Researcher: The target is an S-protein homolog from Prunus: MRGSTVLLLLVLGFIGQKSSCIDIFPGKKHFVRIVNQLEKEQLDYHCRSADDDLGLRSLLPNGEWEFGFRNDFLKTHWDCDFWYANYSAHFRAFDLDDDFLEKCGGAHCIWAAREDGISLFSITENEWYIELGWTENKPHF

The starting binder is a nanobody, numbered sequentially along its chain: EVQLVESGGGLVQTGDSLRLSCAASGSTFANMRSAWFRQAPGKQRELVARVNSDGRIYYADFAKVRFTISRDTAKQTVYLQMSSLRPEDTAVYYCAVYIGRDAYWGQGTQVTVSS

This is the structural model for those sequences.
Amino acid sequence: MRGSTVLLLLVLGFIGQKSSCIDIFPGKKHFVRIVNQLEKEQLDYHCRSADDDLGLRSLLPNGEWEFGFRNDFLKTHWDCDFWYANYSAHFRAFDLDDDFLEKCGGAHCIWAAREDGISLFSITENEWYIELGWTENKPHF
Amino acid sequence: EVQLVESGGGLVQTGDSLRLSCAASGSTFANMRSAWFRQAPGKQRELVARVNSDGRIYYADFAKVRFTISRDTAKQTVYLQMSSLRPEDTAVYYCAVYIGRDAYWGQGTQVTVSS
């Protein structure tokens, strides 16, 4: 609490404490959601940005996982790798680009792994679109 | 049942143009949600261009300047006009149409660009 004055005070801050009394306007929040729509197979996946690495993760069929972030210049894109069985794919899951954001149709870019490829959901159209296919990997290197 | 037949592929020289066609049969589409993909040996199938249900068109970066997707709804046909072809455009080109959450694919047409 504090008085109506702050006087000035405060210039508030400075000192590291500007945070509690400060009016902060963070950037717009966005999300990437991964959905495993494979009929029987586990999906393994790994998403990274320039500064963040979310580690290897897995989803059983019908599983979903979502992460949120706020954009800045150094984190304007996320890339993901997906694998199941002998298949893999590498793709841009998020880009701070008007055309990319229109493909998602909202704050969430929702990606599904399916046997026929990796699809992006358009929120405004309520429709799925395949964006890329799988690469079939040779057994054991 | 929807059937798709691509045509128009072939062997061409660097710098040439080709027009690919994809004729749909087995149903009537007023506004086809449709796409062209390509796949070179050993690579993943990649989007070239698509038309969404709202009519918006998206191109892959390599295609934005040199390729044009279009449709003739009276003929139920989707086209890909390719210009300034390069050896790296060599691939099998597939057309796809979307019904619900499913995609239906043609057999593919080979495009080979020699230097």

Modeller: All structures and binding effects here are model predictions, so experiments might show something different.

Researcher: Do R33H in CDR1, with Y98L and D102A in CDR3, make this nanobody a better binder?

Modeller: No, a far worse one in the prediction. Binder R33 originally forms a salt bridge with target E127 and rests on Y129, while binder Y98 lies against target Y129 and I130. Binder D102 has no stable contact. The variant cannot be placed reliably, and no single mutation can be blamed. The starting design remains our reference.

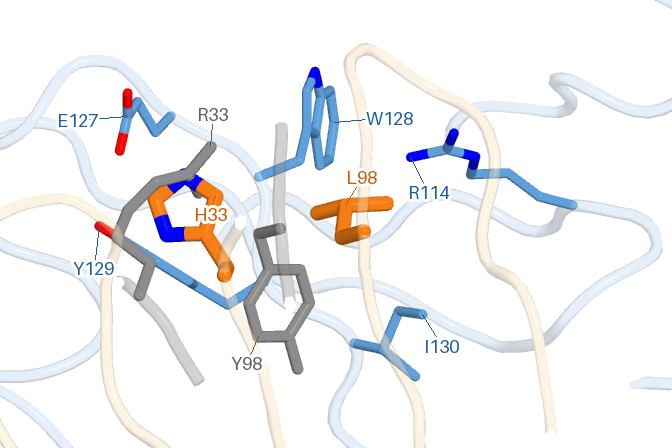
R33H and Y98L near target E127, Y129 and I130, with old side chains gray, new ones orange and target residues blue. Throughout, dashed lines are the polar contacts of just the one model drawn; the text follows the consensus of the predictions, so the two can differ.

Researcher: What happens to affinity when Y98N alone is introduced?

Modeller: Predicted affinity rises, and this becomes the reference. Asparagine keeps the packing against target Y129 and I130 and adds a hydrogen bond to the I130 backbone. That bond plausibly helps, although other contacts shift too: binder R56 gains a salt bridge to target E125, while binder R45 loses its backbone bond to target G133.

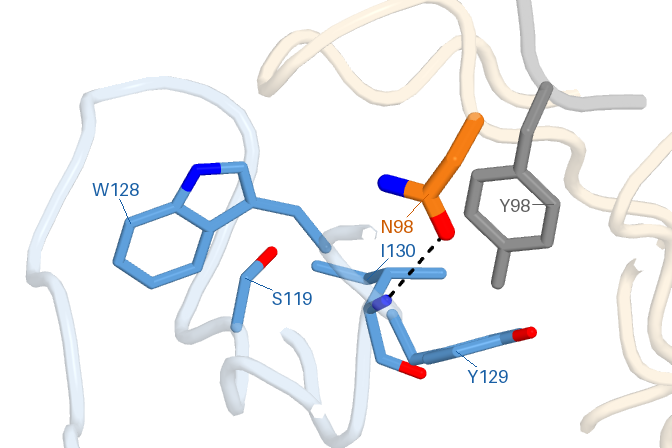
Y98N beside target Y129 and I130.

Researcher: Is the variant with R56N and Y58W, both in CDR2, going to bind worse?

Modeller: Yes, it is expected to. Asparagine gives up the arginine's salt bridges to target E102 and E125, while tryptophan still leans on target K103 as tyrosine does. Binder D61 also ends up near the like-charged target D99. Losing the bridges is a likely cause, but this step does not separate the mutations.

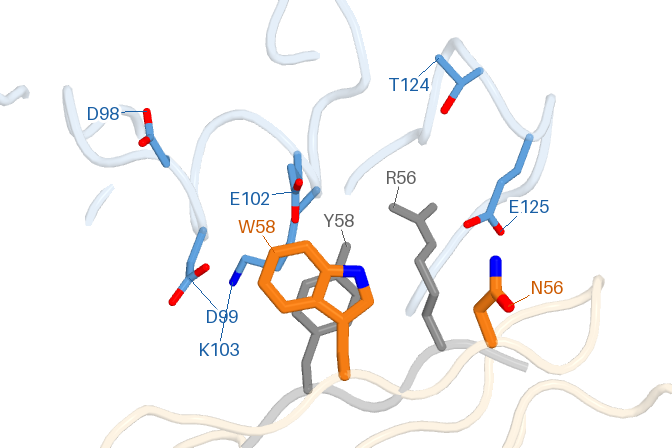
R56N and Y58W with target E102, K103 and E125.

Researcher: Does Y58D make it a better binder?

Modeller: No, a worse one, as modelled. The ring's contact with target K103 disappears, and the short aspartate finds no lasting partner, even in that lysine. Binder R50 also leaves K103, and binder N52 loses its hydrogen bond to target E125. This spot seems to suit a ring better than a negative charge.

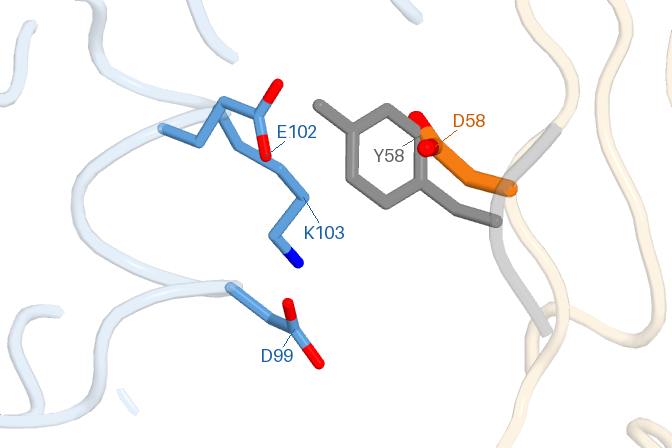
Y58D near target D99, E102 and K103.

Researcher: What happens to affinity with V51I and D54R in CDR2, plus A96L in CDR3?

Modeller: Computed affinity falls sharply. D54R removes a negative charge beside target E125, but the arginine makes no stable contact. V51I loses a faint touch on target Y129, while leucine at 96 settles against target I130. Elsewhere, binder R33 and S53 lose hydrogen bonds to target W128 and Y129, respectively. The larger side chains may disturb their neighbours, though which is responsible is unclear.

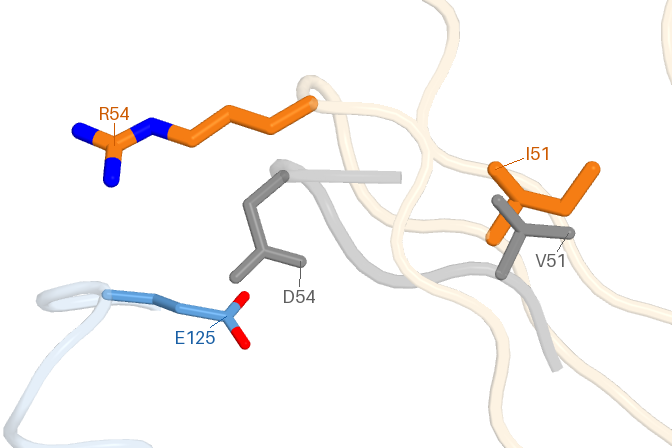
V51I and D54R with target E125.

Researcher: Is the CDR3 variant R101Q going to bind worse?

Modeller: Yes, far worse by prediction. Arginine lies against target Q37, R114 and W128, and glutamine retains only W128. Removing a positive charge near target R114 might look helpful, but the long side chain's packing apparently outweighs that repulsion.

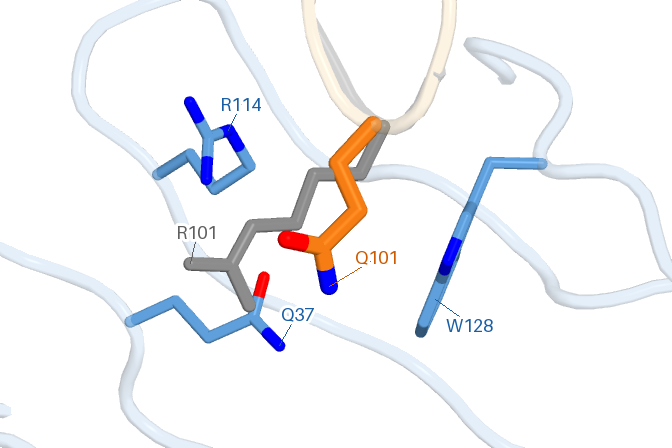
R101Q among target Q37, R114 and W128.

Researcher: Does R56S improve the binder?

Modeller: No, it is predicted to be much worse. Serine only grazes target E125, and the salt bridges to E102 and E125 are gone. Binder N52 also loses its bond to E125, and binder D102 its bridge to target R114. As a lone mutation, it suggests that these acidic helix residues need a long, positive partner.

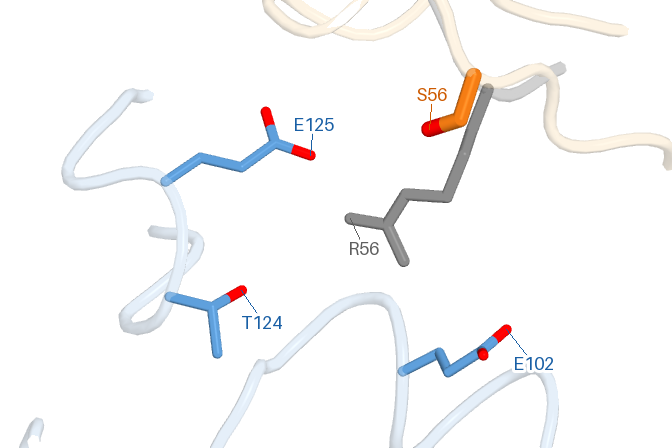
R56S near target E102, T124 and E125.

Researcher: What happens to affinity when R50K is introduced into CDR2?

Modeller: Modelled affinity drops steeply. Lysine preserves the salt bridge to target E131 but loses the packing against K103 and Y129. Charge alone seems insufficient here, with arginine's broad, flat end probably supplying a surface that lysine lacks.

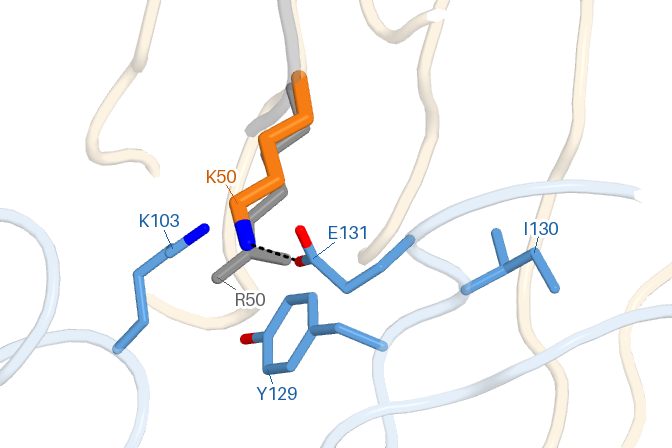
R50K with target K103, Y129 and E131.

Researcher: Is the variant with N98L and D102Y going to bind worse?

Modeller: Yes, far worse in the prediction. In the reference, binder N98 bonds to the backbone of target I130, and binder D102 pairs with target R114 while sitting near D116. Leucine's side chain cannot make that hydrogen bond, nor tyrosine that salt bridge. This is only chemical inference, since the variant has no dependable modelled placement.

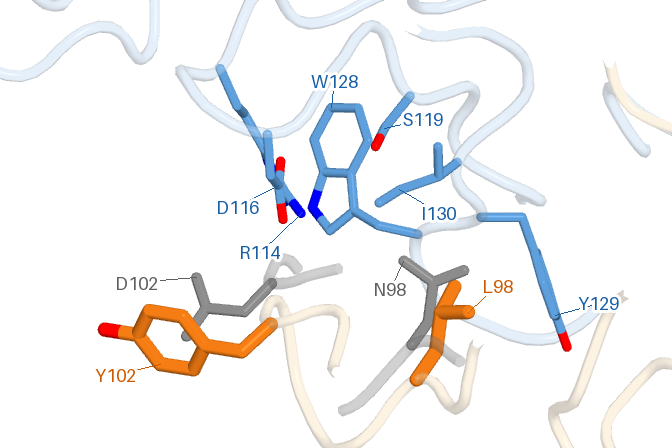
N98L and D102Y near target R114, D116 and I130.

Researcher: Do A96I and N98V make a better binder?

Modeller: No, a much worse one, as computed. Binder A96 only brushes target I130, and N98 hydrogen-bonds to its backbone. Both become branched, nonpolar residues, which could crowd the site as well as remove the bond. The variant's position is too uncertain to tell.

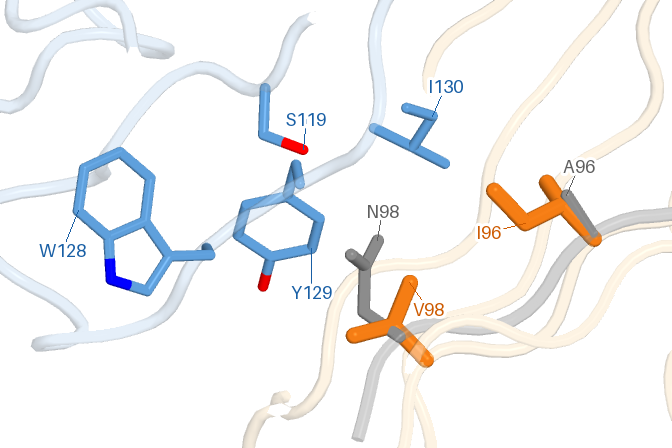
A96I and N98V laid onto the earlier design's pose, beside target Y129 and I130.

Researcher: What happens to affinity with N98Y and D102S?

Modeller: Predicted affinity rises, giving a new reference. Serine gives up the bridge to target R114 but replaces a repulsion from D116 with a hydrogen bond. The restored tyrosine lies against target Y129 and I130 and, like the asparagine, bonds to the I130 backbone. Binder framework residues R45 and L47 gain backbone bonds to target G133 and E131. This design differs from the start only by D102S, so serine accounts for the gain over the start.

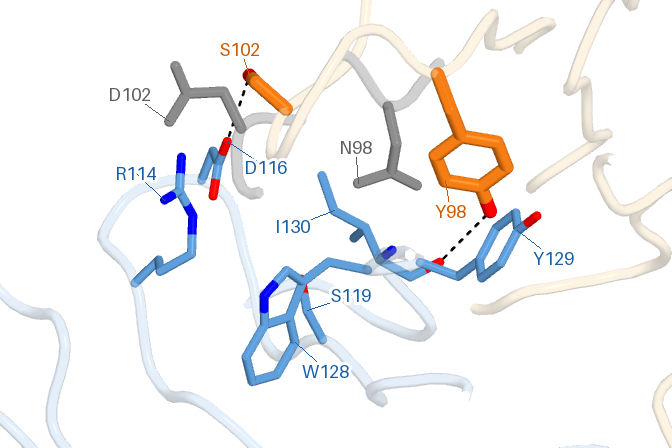
N98Y and D102S with target R114, D116, Y129 and I130.

Researcher: Is the Y98M variant going to bind worse?

Modeller: Yes, it is expected to be far worse. Methionine touches target W128, Y129 and I130 but loses the hydrogen bond to I130, and the backbone bonds from binder R45 and L47 go too. Nonpolar contact apparently cannot replace a polar anchor, which also fits the earlier leucine and valine variants.

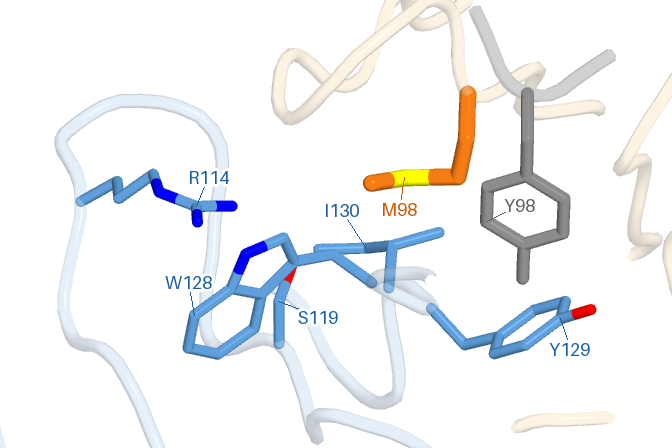
Y98M beside target W128, Y129 and I130.

Researcher: Do R33Y and R101L make a better binder?

Modeller: No, a far worse one by prediction. Binder R33 pairs with target E127, bonds to the W128 backbone and rests on Y129. Binder R101 bonds to target Q37 and lies against W128. The replacements remove both charges and much of the hydrogen-bonding capacity, but without a trustworthy structure their separate effects are unknown.

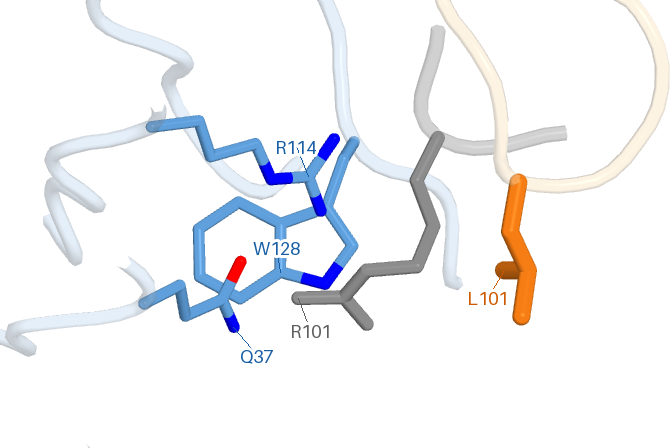
R101L near target Q37, R114 and W128.

Researcher: What happens to affinity when S53R is introduced into CDR2?

Modeller: Computed affinity holds about steady, so the reference stays. Arginine trades serine's hydrogen bonds to target E125 for a salt bridge with E127, keeping the backbone bond to Y129. Gain and loss seem to cancel.

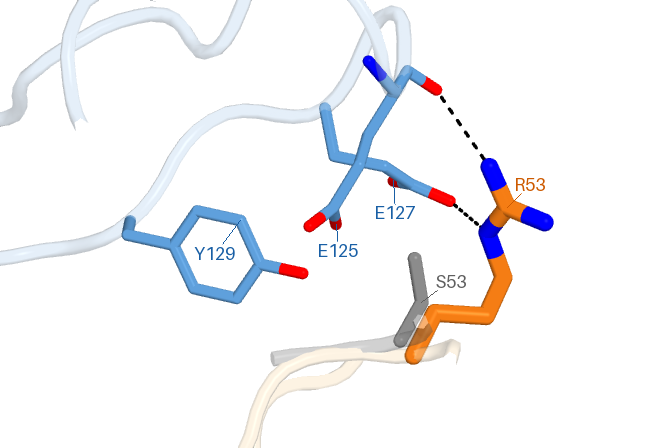
S53R with target E125, E127 and Y129.

Researcher: Is S53R combined with Y58F and the CDR1 mutation S34N going to bind worse?

Modeller: No, better in the prediction, and all three carry forward into the reference. Binder R53 again bridges to target E127 and now packs against it too. Phenylalanine keeps tyrosine's contacts with target E102 and K103, suggesting the hydroxyl is dispensable. Binder position 34 has no stable target contact before or after, while binder R101 gains packing against target R114. The contacts do not clearly explain the improvement, and no single mutation can take the credit.

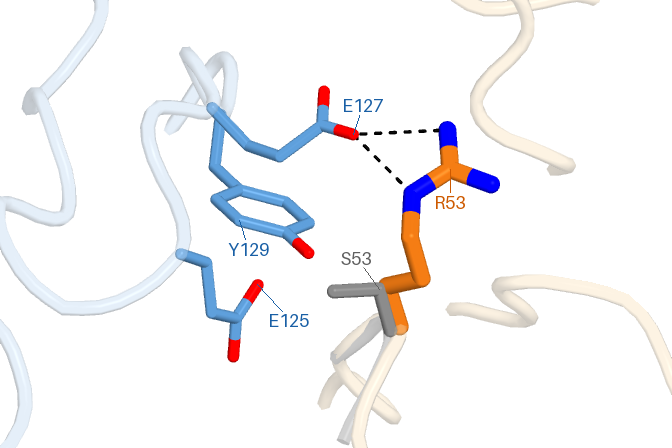
S53R in the combined variant, beside target E125, E127 and Y129.

Researcher: Do N52W and D54Y in CDR2, with G100W in CDR3, make a better binder?

Modeller: No, a far worse one is predicted, with no reliable placement. Binder N52 bonds to target E125 and nestles against it and Y129. Binder D54 also touches E125, and binder G100 just reaches target W128. Large aromatic rings may not fit, and replacing glycine may restrict the loop.

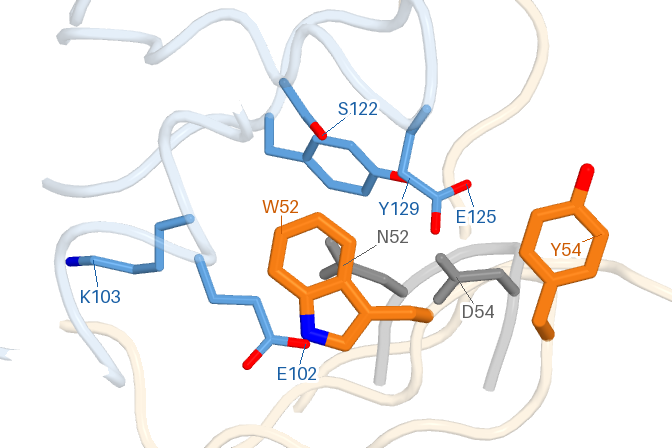
N52W and D54Y near target E125 and Y129.

Researcher: Which design is best overall?

Modeller: The one carrying S34N, S53R, Y58F and D102S, which has a confidently modelled interface and is predicted to bind far better than the start: EVQLVESGGGLVQTGDSLRLSCAASGSTFANMRNAWFRQAPGKQRELVARVNRDGRIFYADFAKVRFTISRDTAKQTVYLQMSSLRPEDTAVYYCAVYIGRSAYWGQGTQVTVSS

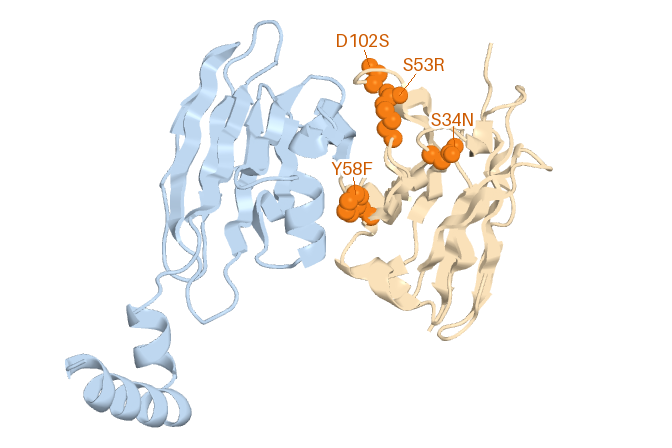
The final complex, with the target pale blue, the binder pale orange and side chains that differ from the start as orange spheres.

Researcher: What does this target want from a binder?

Modeller: The predictions favor arginines facing its glutamates: binder R50 against target E131 and Y129, and binder R56 between target E102 and E125. Binder R33 pairs with target E127, though it is only ever mutated alongside other positions. Binder R101 is worth keeping for its reach to target Q37, R114 and W128, despite the nearby like charge.

At binder position 98, they favor tyrosine or asparagine, which can both pack on the target's Y129 and I130 strand and hydrogen-bond to its backbone. Binder position 102 suits a small, neutral, polar residue beside target D116, position 58 suits an aromatic ring against target K103, and position 53 accepts serine or arginine. The framework's backbone bonds to target E131 and G133 also look worth preserving.

They disfavor shortening the key arginines, even to lysine at 50, putting a purely nonpolar residue at 98 or an aspartate at 58, and loading CDR2 and CDR3 with several bulkier side chains at once.